# Nanobody substitutions against a mannose-6-phosphate isomerase type II C-terminal domain-containing protein

The surface covered by the nanobody was made mostly of loops, with a few strand residues, and mixed hydrophobic side chains with polar and acidic ones. It belonged to a mannose-6-phosphate isomerase type II C-terminal domain-containing protein from metagenomes. All structures and outcomes here were computed rather than measured, so the effects are plausible but unverified predictions.

Target sequence: MKIVNKPWGYEKWLHEGKYVLKEIFIKKGFKTSLQYHKKKTETNYIIRGKAKLQWSIVGYEIKKKGDYFHVNPNEAHRVEALTDLLMIEASTPEVDDIVRLEDDYDRGNGRIDSEHEEDNK

Starting nanobody: QVQLQESGGGLVQAGGSLRLSCAASGSTSGIYYMGWYRQAPGKLRELVAAIYDNGVTRYADSVKGRFTISRDNAKNTVYLQMNSLKAEDTAVYYCNAILLIDKKLYPYWGQGTQVTVSS

Predicted structure:
Amino acid sequence: MKIVNKPWGYEKWLHEGKYVLKEIFIKKGFKTSLQYHKKKTETNYIIRGKAKLQWSIVGYEIKKKGDYFHVNPNEAHRVEALTDLLMIEASTPEVDDIVRLEDDYDRGNGRIDSEHEEDNK
Amino acid sequence: QVQLQESGGGLVQAGGSLRLSCAASGSTSGIYYMGWYRQAPGKLRELVAAIYDNGVTRYADSVKGRFTISRDNAKNTVYLQMNSLKAEDTAVYYCNAILLIDKKLYPYWGQGTQVTVSS
Repeated sequence: MKIVNKPWGYEKWLHEGKYVLKEIFIKKGFKTSLQYHKKKTETNYIIRGKAKLQWSIVGYEIKKKGDYFHVNPNEAHRVEALTDLLMIEASTPEVDDIVRLEDDYDRGNGRIDSEHEEDNK
Repeated sequence: QVQLQESGGGLVQAGGSLRLSCAASGSTSGIYYMGWYRQAPGKLRELVAAIYDNGVTRYADSVKGRFTISRDNAKNTVYLQMNSLKAEDTAVYYCNAILLIDKKLYPYWGQGTQVTVSS
């Protein structure tokens, strides 16, 4: 079992073969990069906690325990932990397939987001 | 550089249908994403539907099965077919386009079109 520490938490790689299974922990207040995958598809299932999920720079969904989300190739996405967040990710095996984006998503005033329970600066 | 023109809004009875259109013009090279958002009075703007440059679509849960987004590549136009309309669908609908240039995303917005669903 491989454990990869990240500045936001960790990934445990439970399986790596024809599919990849990971346990992902993200500390409250941290978020992944805004990114998309060229070929990788993935499904994430929330074990514990609450996530703010962005699909681009112009909107978000809230996900919580028992929820899941599926990411297709080319879909820009970002996960932010509103609480300590534990999830399971199943994916296809393309692990170096990430394009990280620079964006102007801090747009400021929250005009585009569908719902915020937290203060956006 | 990109101008978005929405059309197709209006007043419709509950259970009815409307089709919104959004035509993109100007420097449309690099459009990564086009989508529809809506905003009701006193509420935040929320995603309705989006279509990516590779044809992948995404829908808000509240509209799945009732709304369909599609694209005419030749016209740089996206459409939102809205069926089985409900009073809760009443809002201003905004077209959004996002350009991807040198790994940066640049959002553009239309001026919005009003959709009003009456009982």

Numbering runs sequentially along each chain and follows no antibody scheme. In the starting model, CDR1 and CDR2 met the target loop from N72 to A76, and CDR2 also reached target W55 and H70. CDR3 and nearby framework residues lay over target I57, V58 and L101 to D103. Each variant carried one substitution in the nanobody and was compared with the running best, initially the starting design.

## Y33R

Against the running best, Y33R was predicted to bind more strongly. The CDR1 tyrosine had only grazed target S56 and V58, whereas the arginine hydrogen-bonded to S56, a natural use for a long, flexible donor.

The pose also shifted. Binder K103 gained a hydrogen bond to target N109 but lost its backbone bond with target E102, binder K104 came off E102, and binder Y52 lost its bond to the backbone of target W55. The gain may therefore have reflected the whole rearrangement. Y33R was carried forward.

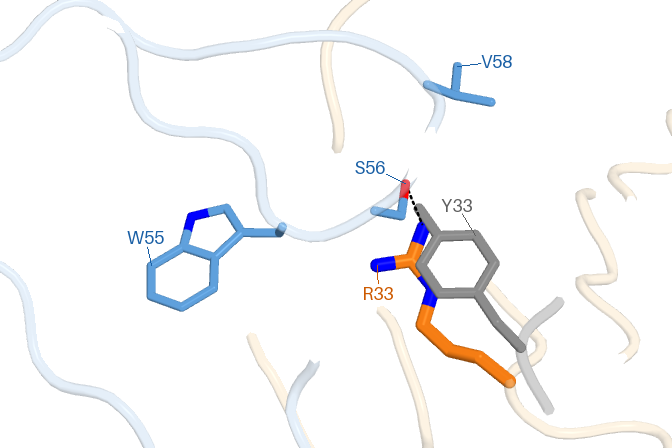
Y33R near target W55, S56 and V58, with the old side chain in gray, the new one in orange and target residues in blue. Each close-up shows one of several predicted models, with close polar atoms joined by dashes; a bond that most other predictions lack is treated as absent in the text.

## D53N

D53N was a predicted gain for binding. Aspartate and asparagine at this CDR2 position both hydrogen-bonded to target N74. Elsewhere, binder K103 recovered its backbone bond with target E102 and let go of target N109. The amide probably helped by keeping the N74 bond while removing a negative charge near a loop that carries target E75. D53N joined Y33R in the running best.

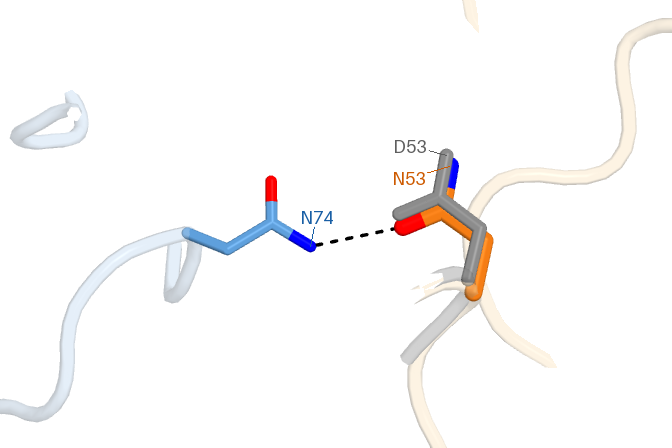
D53N beside target N74.

## V56G

There was reason to expect that V56G would strengthen binding. The CDR2 valine had rested against target N72 and E75, and the glycine made no lasting contact, so the contacts alone did not explain the gain. Perhaps a branched hydrophobic group suited those polar neighbours poorly, or glycine let the loop settle more easily. V56G was kept, making the running best Y33R/D53N/V56G.

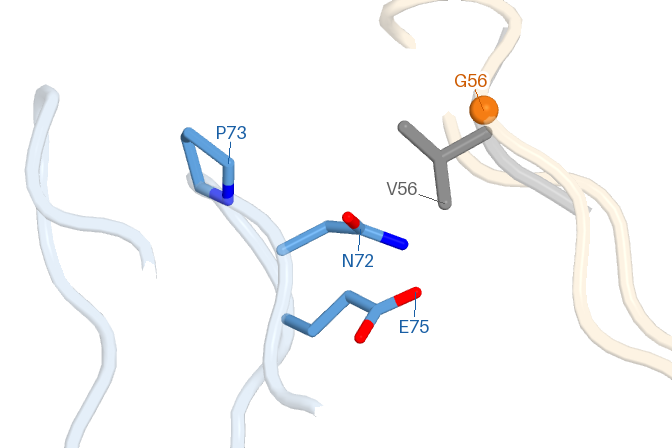
V56G with target N72, P73 and E75.

## P107R

Engineered into the running best, P107R sharply loosened predicted binding. The CDR3 proline had sat against target I57, and with arginine the nanobody could not be placed reliably. Proline offers a compact nonpolar surface and restrains the backbone, and a long, charged side chain probably served neither purpose. The proline stayed.

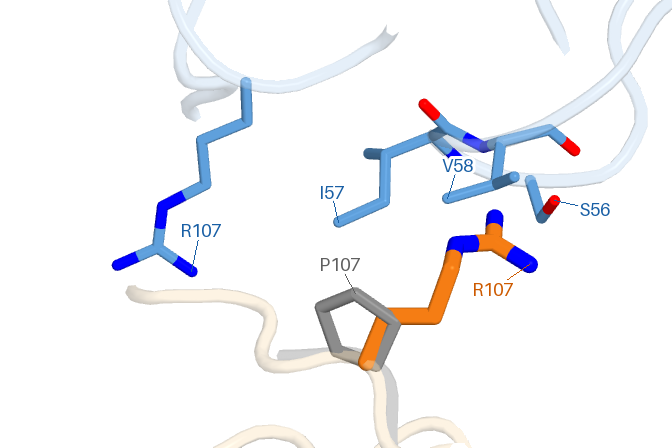
P107R laid onto the earlier design's pose, with target S56, I57, V58 and R107.

## Y32S

Compared with the running best, Y32S was predicted to bind far more weakly. The CDR1 tyrosine had hydrogen-bonded to the backbone of target N74 and A76 while lying against A76. Serine held no stable contact, presumably because its hydroxyl could not reach that far. New contacts from binder Y52 to target N74 and from binder L100 to target Y36 did not compensate, and the variant was dropped.

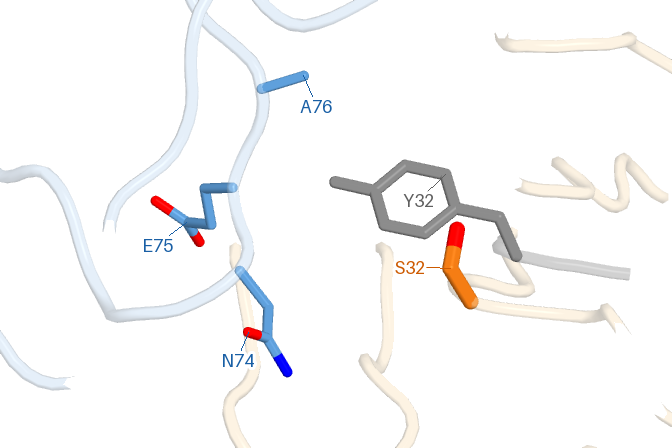
Y32S with target N74, E75 and A76.

## Y106W

Y106W was binding-neutral in the model. Tyrosine and tryptophan at this CDR3 position both just brushed target I57, so the larger ring apparently found no further surface to use. The running best kept its tyrosine.

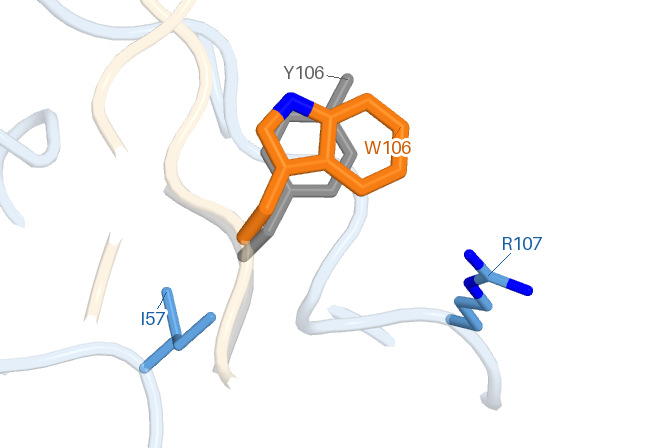
Y106W near target I57 and R107.

## N54Y

The model gave reason to expect weaker binding from N54Y. The CDR2 asparagine had leaned on target N74. Tyrosine kept that contact and extended to target E75, touching it and hydrogen-bonding to it. However, binder N53 lost its bond to N74, and binder Y32 no longer lay against target A76. The bulky ring seems to have made its own contacts at the expense of its neighbours, and it was not adopted.

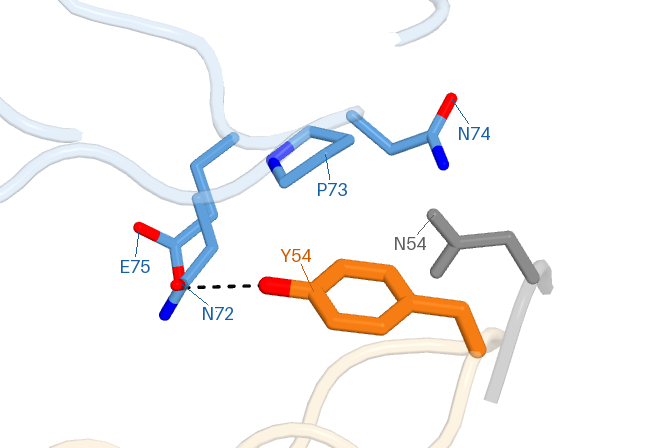
N54Y along target N72, P73, N74 and E75.

## R58K

Introduced into the running best, R58K greatly loosened binding in the prediction. This CDR2 arginine had lain against target W55, hydrogen-bonded to the backbone of target H70 and formed a salt bridge with target E75. With lysine, no trustworthy pose emerged. Positive charge alone was evidently insufficient: the flat guanidinium group can cover an aromatic ring and donate hydrogen bonds in several directions, which lysine's shorter side chain probably could not match. R58 was retained.

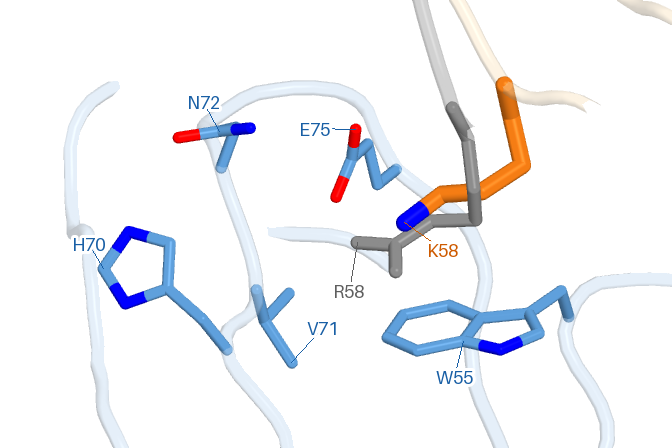
R58K among target W55, H70, V71, N72 and E75.

## Y32Q

Y32Q, set against the running best, gave far weaker predicted binding. Glutamine is longer than serine and can also hydrogen-bond, yet the model found no dependable binding arrangement. Together, the two replacements suggested that the contacts with target N74 and A76 needed tyrosine's rigid ring as well as its polar tip. Y32 remained.

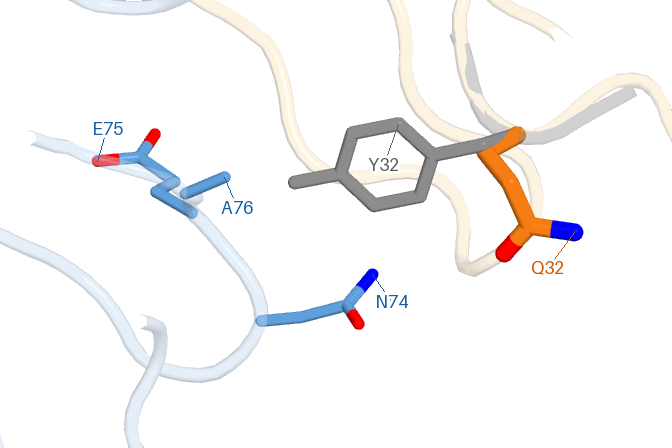
Y32Q laid onto the earlier design's pose, with target N74, E75 and A76.

## R33Q

R33Q was a predicted loss for binding. In the running best, binder R33 by now only skimmed target W55 and S56, and glutamine skimmed S56 alone. Such faint contacts explained little. Since arginine had outperformed both tyrosine and glutamine, its reach or its positive charge near a partly acidic surface may have mattered. The arginine was kept.

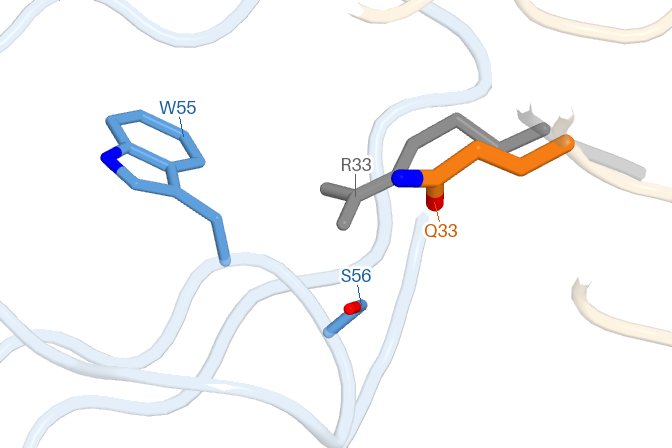
R33Q next to target W55 and S56.

## Y106F

Y106F could be expected to make binding neither stronger nor weaker. Phenylalanine, like the tyrosine before it, made only glancing contact with target I57. The hydroxyl thus seemed dispensable, and with tryptophan also tolerated, this position appeared indifferent to the choice of aromatic ring. The running best was unchanged.

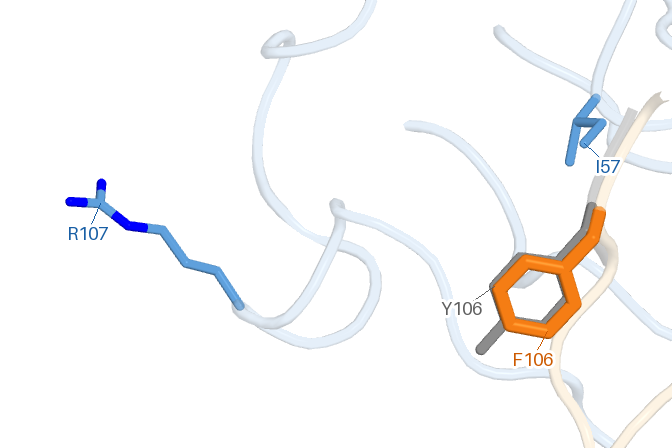
Y106F near target I57 and R107.

## Y52G

Built into the running best, Y52G was predicted to loosen binding severely. The CDR2 tyrosine had pressed against target E75, while glycine had no persistent contact. A new hydrogen bond from the backbone of binder T57 to target N72 did not make up the difference. Removing the ring probably left a gap beside E75, the salt-bridge partner of binder R58. The variant was discarded.

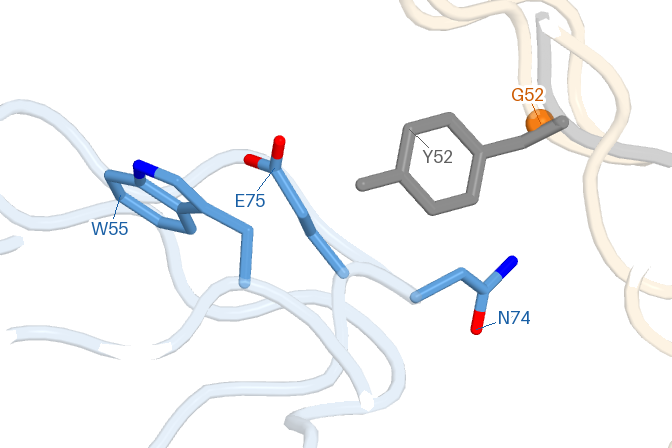
Y52G with target W55, N74 and E75.

## T57V

Relative to the running best, T57V was equivalent in predicted binding. Threonine and valine have nearly the same shape, and both had only marginal contact with target E75. Exchanging a hydroxyl for a methyl apparently mattered little at this peripheral CDR2 position, and the threonine stayed.

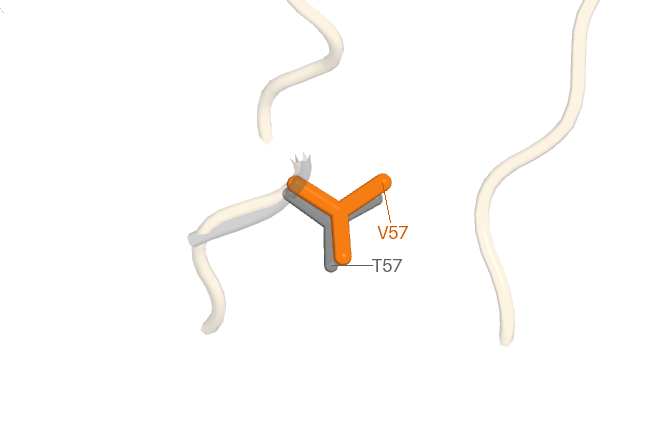
T57V, with no target residue close enough to be drawn.

## K103L

K103L was predicted to be neutral for binding. Leucine at this CDR3 position preserved the lysine's backbone-to-backbone hydrogen bond with target E102 and added a hydrophobic contact with target L101. A main-chain bond can survive a change of side chain, which probably explained the tolerance. The added contact brought no clear benefit, so the lysine was retained.

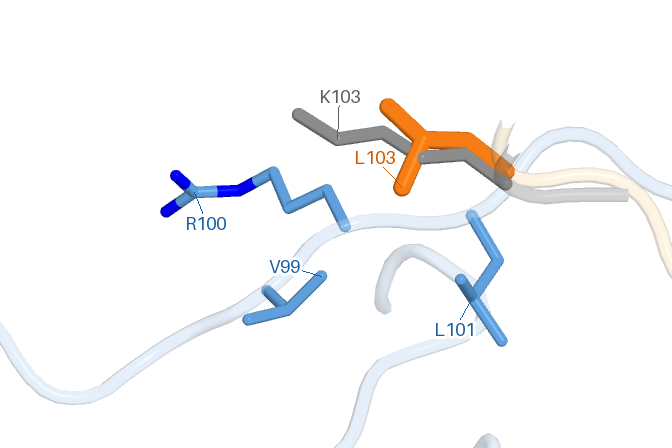
K103L beside target V99, R100 and L101.

## Y52N

There was reason to expect much weaker binding with Y52N. Asparagine gave up the tyrosine's contact with target E75 and instead hydrogen-bonded to the backbone of target N74, while binder N54 gained a bond to the backbone of target P73. As with glycine, new hydrogen bonds failed to replace the ring, suggesting that its bulk and shape were what counted. Y52 was kept.

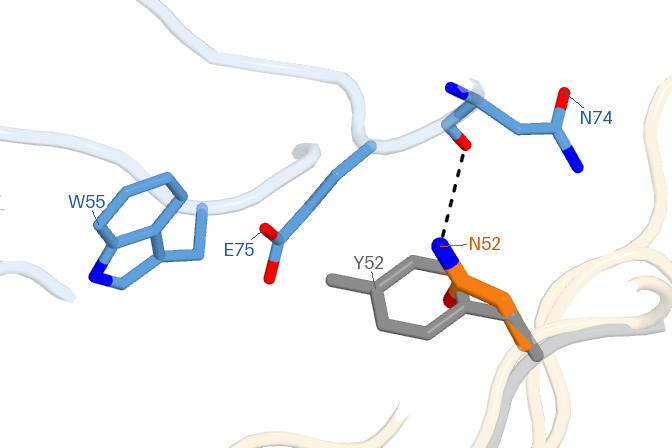
Y52N with target W55, N74 and E75.

## P107F

Engineered into the running best, P107F loosened predicted binding drastically. Proline's contact with target I57 gave way to a complex that could not be modelled with confidence. Since a hydrophobic ring fared as poorly as arginine, charge was unlikely to be the whole problem. Both may have been too large, or CDR3 may have depended on proline's backbone restraint. The variant was set aside.

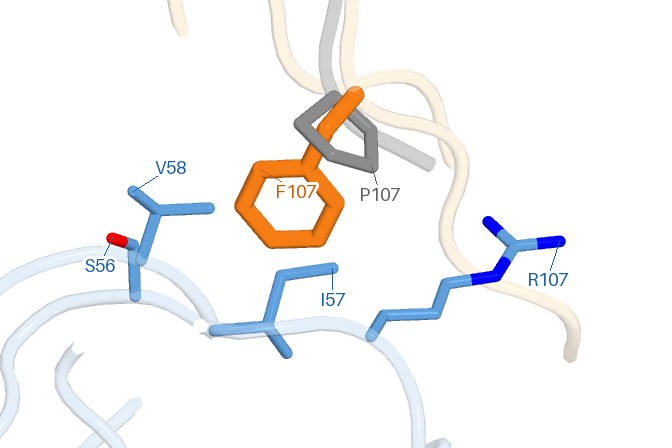
P107F laid onto the earlier design's pose, with target S56, I57, V58 and R107.

## The final design

The best design overall was Y33R/D53N/V56G. It was predicted to bind far better than the starting nanobody, and its interface was modelled with confidence.

Final sequence: QVQLQESGGGLVQAGGSLRLSCAASGSTSGIYRMGWYRQAPGKLRELVAAIYNNGGTRYADSVKGRFTISRDNAKNTVYLQMNSLKAEDTAVYYCNAILLIDKKLYPYWGQGTQVTVSS

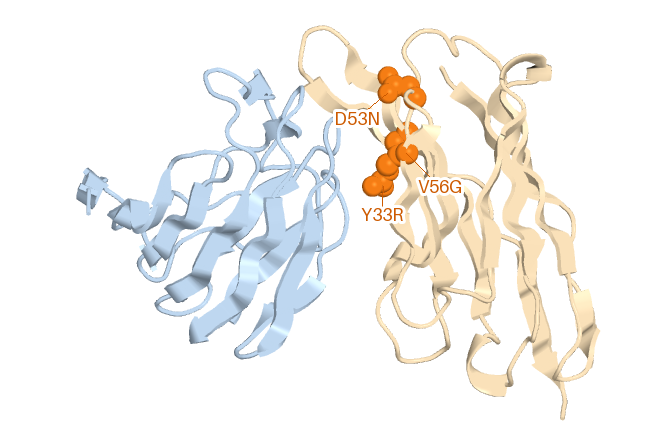
The whole final complex, with the target in pale blue, the binder in pale orange and the side chains that differ from the start as orange spheres.

## What this target wants from a binder

The predictions favored a close fit to the target loop from N72 to A76. Binder Y32 reached its backbone, binder Y52 lay against target E75, and binder R58 linked E75 with target W55 and H70. Around those anchors, the preferred binder residues were arginine at 33, neutral asparagine at 53, asparagine rather than tyrosine at 54, and glycine at 56.

On the hydrophobic patch, the model favored proline at binder position 107, against target I57. Binder L105 covered target I57 and L101, and framework W109 covered target V58, although neither was varied. Binder position 103 contributed a backbone bond with target E102 and, like positions 57 and 106, tolerated the replacements tried without a predicted gain.

The changes to avoid, according to the predictions, were trading either anchoring tyrosine for a smaller residue, replacing R58 even with lysine, and putting large side chains at binder positions 54 or 107. Extra hydrogen bonds did not rescue variants that disturbed the existing fit.